# Minibinder design against 4-hydroxy-4-methyl-2-oxoglutarate aldolase

The target was 4-hydroxy-4-methyl-2-oxoglutarate aldolase from Zooshikella ganghwensis.

Target sequence: MLFSTPDLCDQYDTLLQVIPPALKHFGGQTAFFGEIVTAKCFEDNSTVKSTLAEPGTGRVLVVDGGGSMRCALLGDQIATCAVENRWAGIIIYGCVRDVTILSTLPIGIMALAAHPRKSIRRGEGQKQLNINFAGASIQPGNYVYADENGAVVSAEKLPLTEKTSLAEKAPLDSR

Starting binder sequence: DDDDDDDDDDSIRRLLIRLRILIRQFIAASRNGGGSPATRRKYRRAIRALARKLRNRLRRRRRRRRRRQ

Backbone model:
């Protein structure tokens, strides 16, 4: 395991925002991280679908769905597309469905709750906006780190490897 | 209902690929002895759910092909 969010909070305290603990894990991976891509939509999953159809290596889609508890923004089809496009994770301020299938996918998925009803597709929603996700201020290009304890956001990628020991090669050349 | 025939064929193709992958994962988990009964039940339920979705899509495609004229 490359990280734990409690350890990150201990190490990087003032550099992190904690997403308030309202999210549950629905994916097959409960630890994941990546560069944030944002989307904002309300009961319309068109932007979620189109964004996850893009190459997603090293990236996490963070969706401000307004916290709607009336329909799901993500189901098994779109989540499978995200796996095919190598997304590290999906975090939704809103609902998901097909949770039995989601739990078998090699991807992180966090959301408020399950809801059996699908959202509509009217082509509405916006990408790559600065969003306020449950009180956390998130910009595209921020990084999110998630595990069983929750999710934290940093402005820049955190060093997860401890290979800083190469500092003993101090540049003593040039004298 | 969606009248896009490419949606039906693409949906069926994706379901077949996912089902094949999931069955391979289930077999691997069962063979390695690391599959708890709960893990095996999770995969079995997911396989059955995908198979049902596939059957429903095949039935829908057959109905749409009959109604094309």
């Amino acid at each position: 395991m490359l990280f734990s969010t409690p350890d990150l909070c201990d190490q990087y305290d003032t550099l992190l925002q904690v997403i308030p603990p309202a999210l549950k894990h629905f994916g097959g991976q409960t630890a994941f991280f990546g560069e944030i891509v944002t989307a904002k939509c309300f009961e319309d999953n068109s932007t979620v679908k189109s964004t996850l159809a893009e190459p997603g290596t090293g990236r996490v889609l963070v969706v401000d769905g307004g916290g709607s508890m009336r329909c799901a923004l993500l189901g098994d089809q779109i989540a499978t597309c995200a796996v095919e496009n190598r997304w590290a994770g999906i975090i939704i301020y809103g609902c998901v469905r097909d949770v039995t299938i989601l739990s078998t996918l090699p991807i992180g998925i966090m959301a408020l709750a399950a809801h059996p009803r699908k959202s509509i597709r009217r082509g509405e929603g916006q990408k790559q906006l600065n969003i306020n996700f449950a009180g956390a201020s998130i910009q595209p290009g921020n990084y999110v780190y998630a595990d069983e304890n929750g999710a934290v956001v940093s402005a820049e990628k955190l060093p997860l490897t401890e290979k800083t020991s190469l500092a003993e090669k101090a540049p003593l050349d040039s004298r | 209902d969606d009248d896009d025939d490419d949606d039906d064929d693409d949906s069926i193709r994706r379901l077949l690929i996912r089902l094949r992958i999931l069955i391979r994962q289930f077999i691997a988990a069962s063979r390695n002895g690391g599959g708890s009964p709960a893990t095996r039940r999770k995969y079995r339920r997911a396989i059955r759910a995908l198979a049902r979705k596939l059957r429903n899509r095949l039935r829908r495609r057959r109905r749409r092909r009959r109604r094309r004229q």

All structures and binding outcomes described here were computed, and none was measured.

## L22V+Q25R

L22V+Q25R, in the binder's first helix, was predicted to boost binding. The starting design had no reliable placement on the target, whereas here Val22 packed against target Thr104 and Arg25 hydrogen-bonded to that residue's backbone. Either replacement may have helped anchor the helix, and this mutant became the parent sequence.

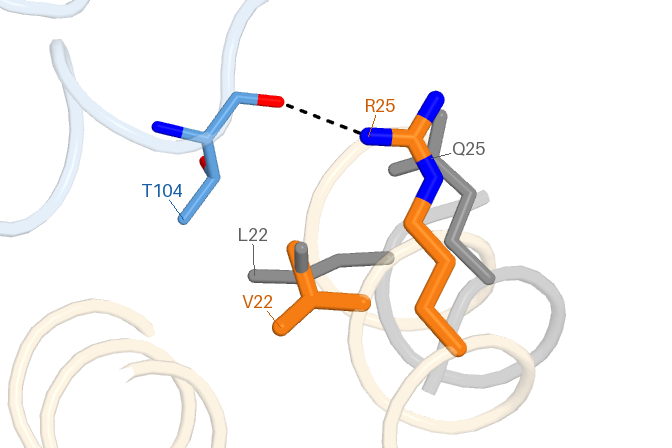
L22V+Q25R beside target Thr104, with old side chains gray, new ones orange and target residues blue. Dashes in these pictures mark polar contacts in a single prediction; the discussion ignores those that don't recur across predictions.

## L15F+L50I

The model predicted that L15F+L50I would diminish binding. Leu15, in the first helix, had grazed target Asp76 and Gln77, while Phe15 made no lasting contact. In the second helix, Ile50 packed on target Ile101 as leucine had. The binder shifted, gaining a salt bridge from Arg18 to target Asp76 but losing one from Arg13 to target Glu84. Neither replacement was kept.

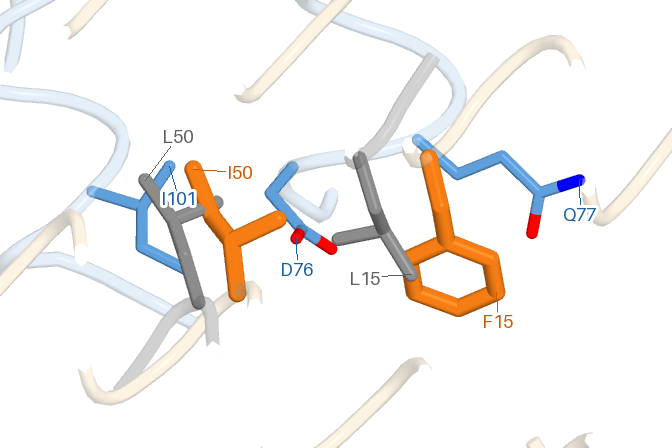
L15F+L50I with target Asp76, Gln77 and Ile101.

## D2E+R25S

D2E+R25S was predicted to diminish binding. Asp2, in the binder's acidic N-terminal loop, had formed a salt bridge with target Lys118, which the longer glutamate did not maintain. Ser25 preserved the hydrogen bond to the backbone of target Thr104. The binder again moved, losing the contacts of Ser11, Arg13 and Arg14 with target Gln77, Glu84 and Thr80, respectively.

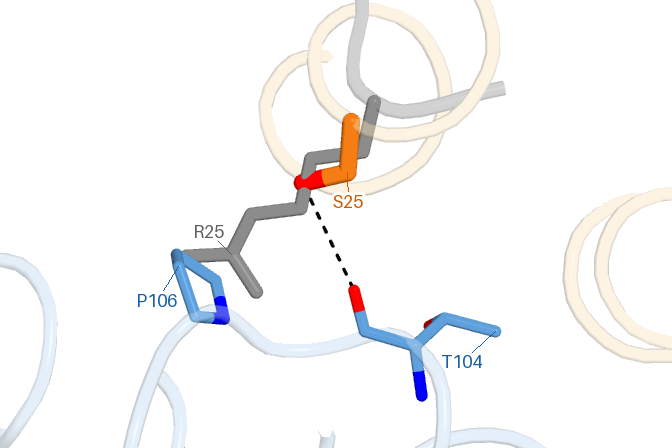
R25S near target Thr104 and Pro106, with the old binder laid onto the new pose.

## D2F+L15F

For D2F+L15F, the prediction was diminished binding. The mutant could not be placed reliably on the target. Phenylalanine removed the charge that had paired Asp2 with target Lys118, a plausible cost, although the added bulk at binder position 15 may also have mattered.

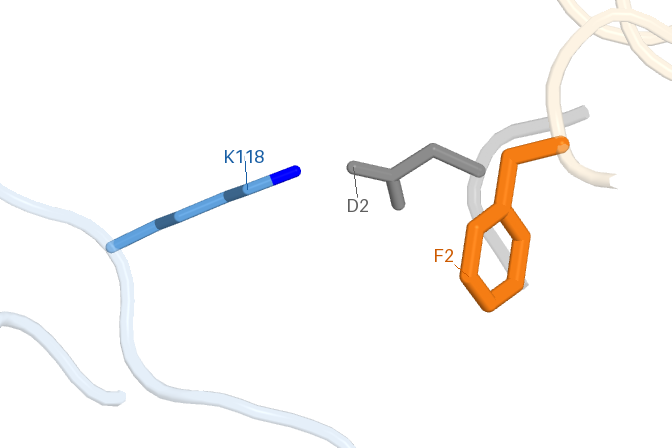
D2F beside target Lys118.

## L15Q+A46M

L15Q+A46M was predicted to diminish binding sharply, leaving no dependable binding mode. Leu15 had been only a marginal contact, as had Ala46 in the second helix, near target Thr100 and Thr104. Methionine may have crowded that spot, or glutamine may have weakened the binder's hydrophobic packing.

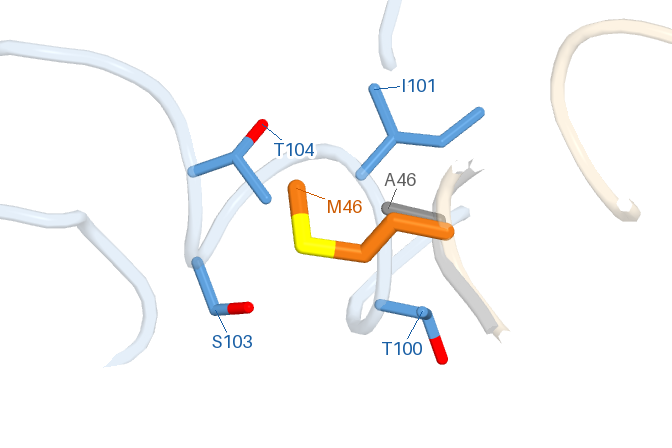
A46M near target Thr100, Ile101, Ser103 and Thr104, with the mutant laid onto the earlier design's pose.

## R14H

On its own, R14H was predicted to diminish binding greatly. From the first helix, Arg14 had lain against target Thr80 and Glu84 and formed a salt bridge with the latter. With histidine, the model found no convincing placement. This shorter, mostly neutral side chain probably supplied neither the reach nor the charge needed.

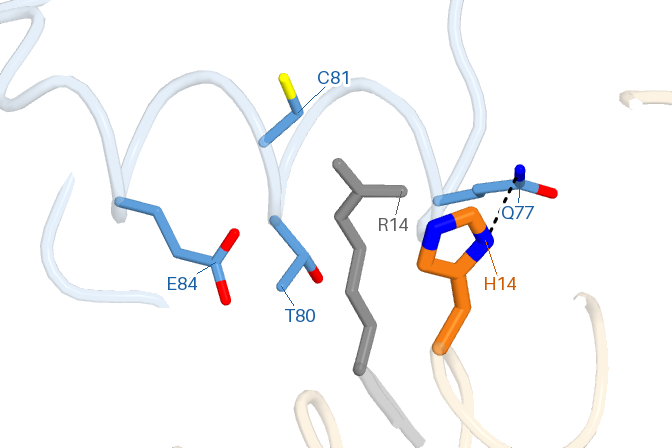
R14H with target Gln77, Thr80, Cys81 and Glu84.

## R45I+K53M

R45I+K53M, in the second helix, brought a steep drop in predicted binding, and the binder's position became uncertain. Arg45 had only brushed target Thr100, but Lys53 had packed on target Ile101 and formed salt bridges with target Asp76 and Asp98. Methionine cannot balance those acids, making K53M the likelier cause, though it was not tested alone.

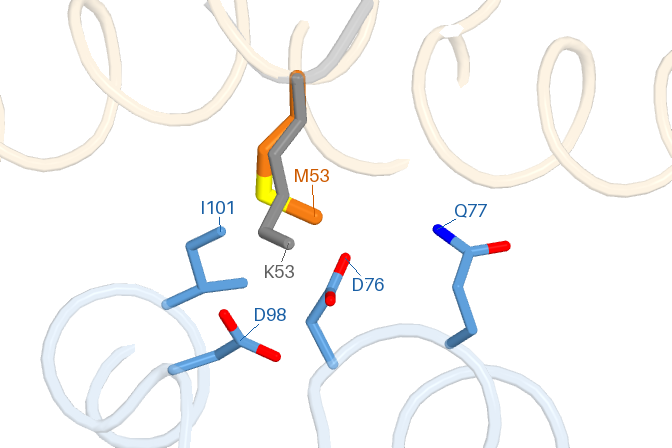
K53M near target Asp76, Asp98 and Ile101, with the mutant laid onto the earlier design's pose.

## D1S+A49L

D1S+A49L was predicted to boost binding. Neither residue at the binder's N-terminus held a stable contact. In the second helix, Ala49 had touched target Ile101, and Leu49 extended that packing to target Thr100, where binder Arg45 now also rested. Better coverage of this patch may have outweighed the loss of Arg25's hydrogen bond. Both replacements entered the parent sequence.

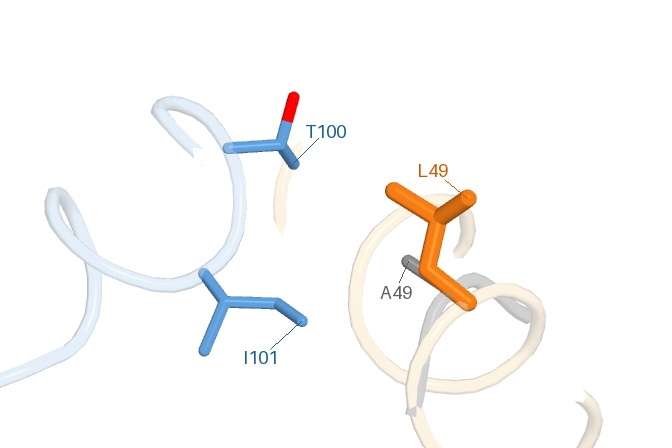
A49L with target Thr100 and Ile101.

## R18M

The first-helix replacement R18M was predicted to boost binding and joined the parent sequence. Arg18 had packed on target Thr80 and Leu105 and hydrogen-bonded to the backbone of target Thr104. Met18 instead lay across target Asp76, Gln77 and Thr80, suggesting that a flexible, uncharged chain fitted this helical surface better. Binder Asp3 gained a salt bridge with target Arg121, while binder Leu49 lost contact with target Ile101.

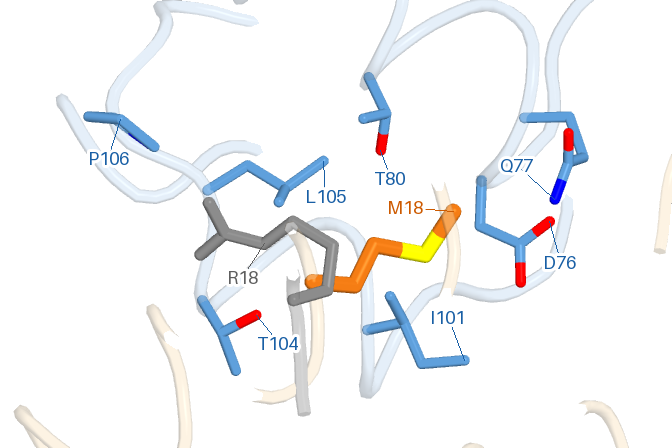
R18M among target Asp76, Gln77, Thr80, Thr104 and Leu105.

## R14G

With R14G, binding was predicted to diminish. Glycine gave up Arg14's packing on target Gln77 and Thr80 and its salt bridge with target Glu84, and may also have loosened the helix. Binder Asp6 lost its pairing with target Lys49. New contacts from binder Lys42 to target Ser103 and Thr104 apparently did not compensate.

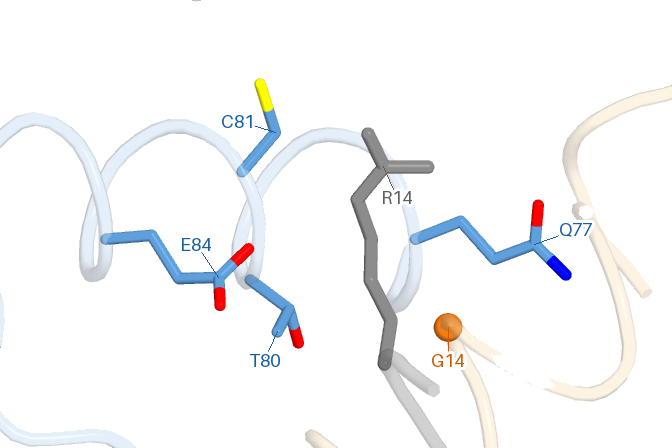
R14G with target Gln77, Thr80, Cys81 and Glu84.

## S11Y+R14V

S11Y+R14V, in the first helix, was predicted to diminish binding severely. Both new side chains packed on target Gln77, but Ser11's backbone hydrogen bond to that residue and Arg14's salt bridge with target Glu84 were gone. The result agreed with the earlier losses of Arg14, so the tyrosine's share was unclear.

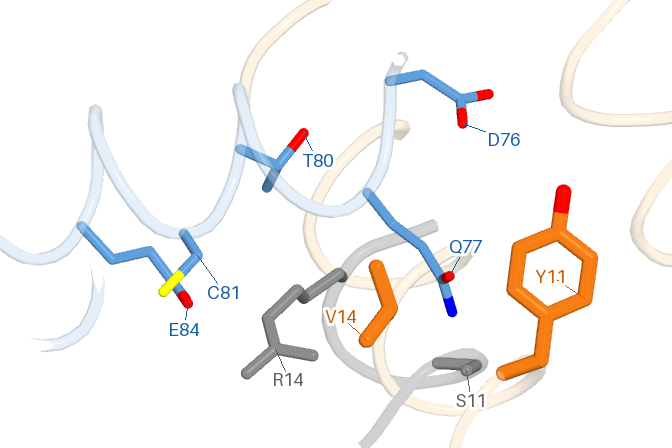
S11Y+R14V near target Gln77, Thr80 and Glu84.

## R13I+K42R

Combining R13I+K42R greatly diminished predicted binding. In the first helix, Ile13 could not replace Arg13's salt bridge with target Glu84. In the second, Arg42 hydrogen-bonded to target Ser103, which lysine had only skimmed. The lost charge pair may have outweighed that gain, and binder Ser11 also lost its bond to target Gln77.

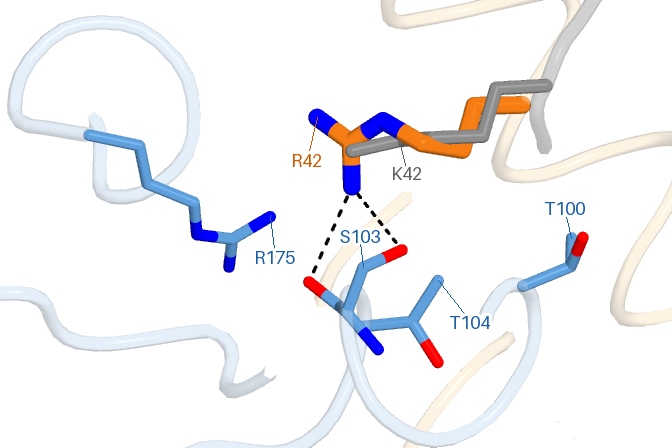
K42R near target Thr100, Ser103 and Thr104.

## S1D+S11V

S1D+S11V was predicted to boost binding. Asp1 kept serine's backbone hydrogen bond to target Arg97 and added packing on target Gly75, though it sat near the like charge of target Asp76. Val11 retained the backbone hydrogen bond to target Gln77 and also packed against it, as a compact hydrophobic side chain can. This mutant became the parent sequence.

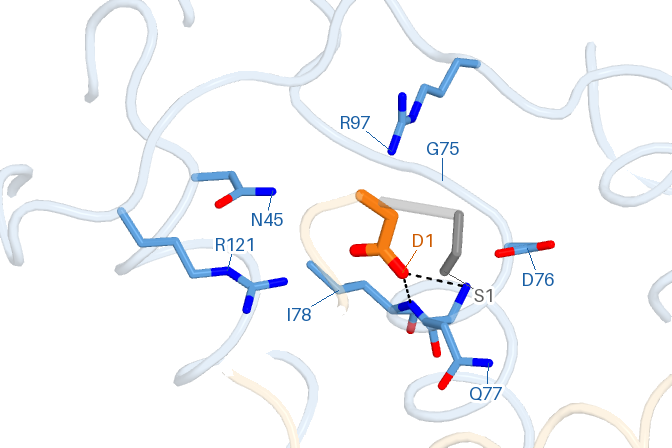
S1D near target Gly75, Asp76 and Arg97, with the old binder laid onto the new pose.

## D4E+R13Y

The model expected D4E+R13Y to diminish binding. Asp4, in the N-terminal loop, had formed a salt bridge with target Lys118, and Arg13 had formed one with target Glu84. Neither new residue held a contact. As at binder position 2, glutamate failed to reproduce aspartate's pairing, although either loss could have driven the result.

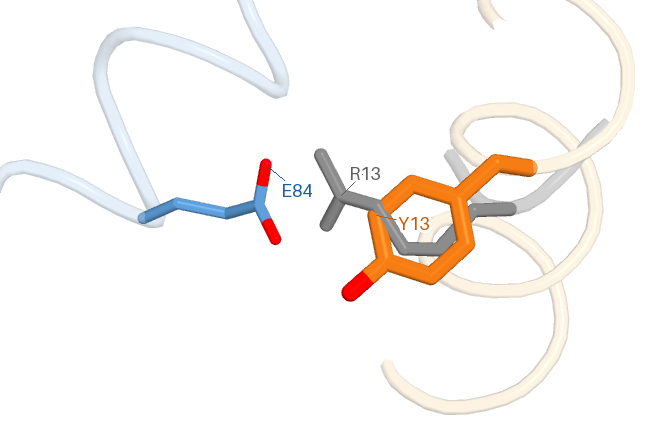
R13Y beside target Glu84.

## L16R

L16R left predicted binding essentially unchanged. Neither leucine nor arginine at this first-helix position engaged the target consistently, which probably explained the tolerance. The parent sequence kept Leu16.

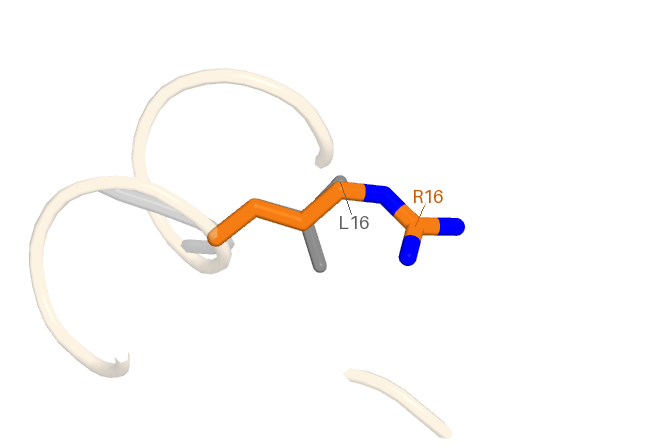
L16R, with no target residue close enough to be drawn.

## D1S

D1S was predicted to make little difference to binding and was not adopted. Ser1 merely brushed target Arg97 and Asp98, giving up Asp1's contacts but also its likely repulsion from target Asp76. Since this undid half of S1D+S11V at no clear cost, Val11 probably accounted for that mutant's gain.

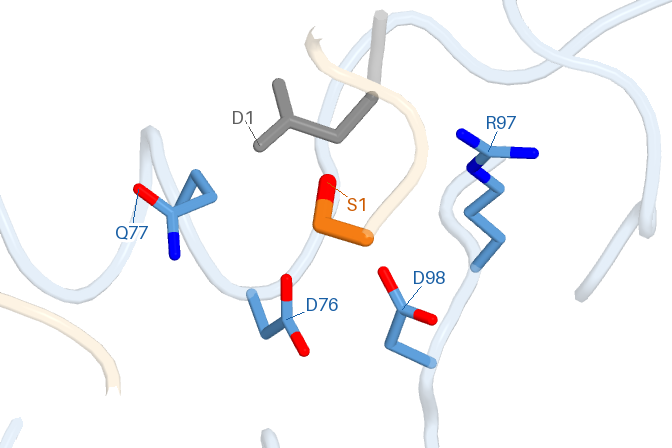
D1S near target Asp76, Arg97 and Asp98, with the old binder laid onto the new pose.

## D1S+R13Y

D1S+R13Y was predicted to diminish binding. Ser1 made only glancing contact with target Arg97 and Lys118, and Tyr13 again lacked the salt bridge with target Glu84. Because D1S alone had been neutral, the loss of Arg13 was the probable cause.

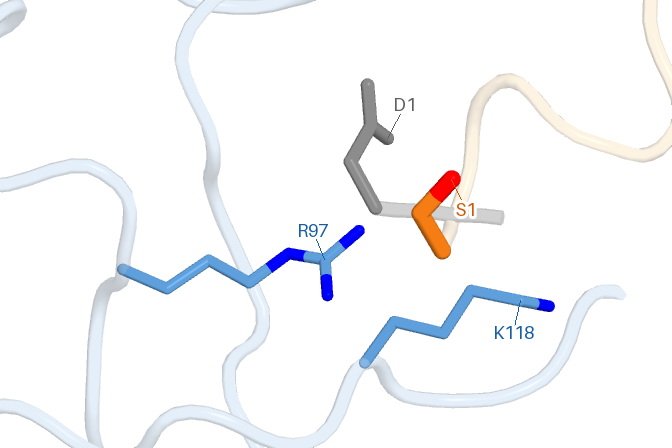
D1S near target Arg97 and Lys118, with the old binder laid onto the new pose.

## The final design and what the predictions favored

The best design came from the S1D+S11V step and differed from the start by S11V+R18M+L22V+Q25R+A49L. It had a confidently modelled interface and was predicted to bind far better than the starting binder.

Final binder sequence: DDDDDDDDDDVIRRLLIMLRIVIRRFIAASRNGGGSPATRRKYRRAIRLLARKLRNRLRRRRRRRRRRQ

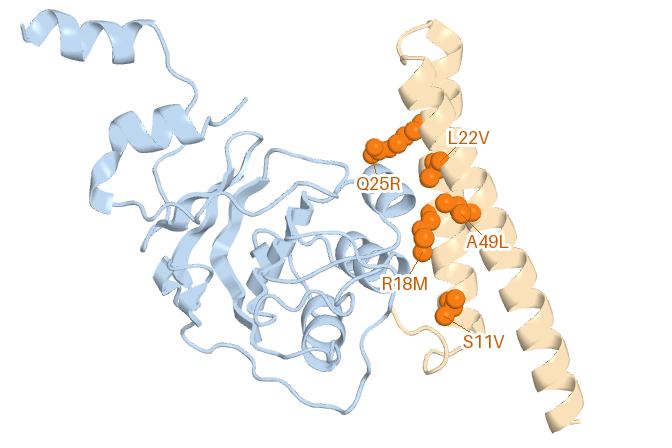
The final complex, with the target pale blue, the binder pale orange and side chains that differ from the start as orange spheres.

The predictions favored positive charge opposite the target's acids. Binder Arg13 and Arg14 paired with target Glu84, and binder Lys53 with target Asp76 and Asp98. The evidence was firmest for Arg14, where single replacements diminished predicted binding. In the binder's N-terminal loop, the models favored aspartates: Asp2 and Asp4 met target Lys118, and Asp6 paired with target Lys49 and Arg121.

Between these charges, the predictions favored aliphatic side chains. Binder Val11, Ile17 and Met18 covered the target helix around Gln77 and Thr80. Binder Ile21, Val22, Leu49 and Leu50 packed on target Pro106, Thr104, Thr100 and Ile101, respectively, with support at Thr104 from binder Tyr43 and a hydrogen bond from binder Arg25.

Binder positions 1 and 16 tolerated the replacements tested. The main thing to avoid was removing the positive charge at binder position 13, 14 or 53. Glutamate at 2 or 4, phenylalanine at 2 or 15, glutamine at 15 and methionine at 46 also accompanied weaker predicted binding, though each was tested only alongside another replacement.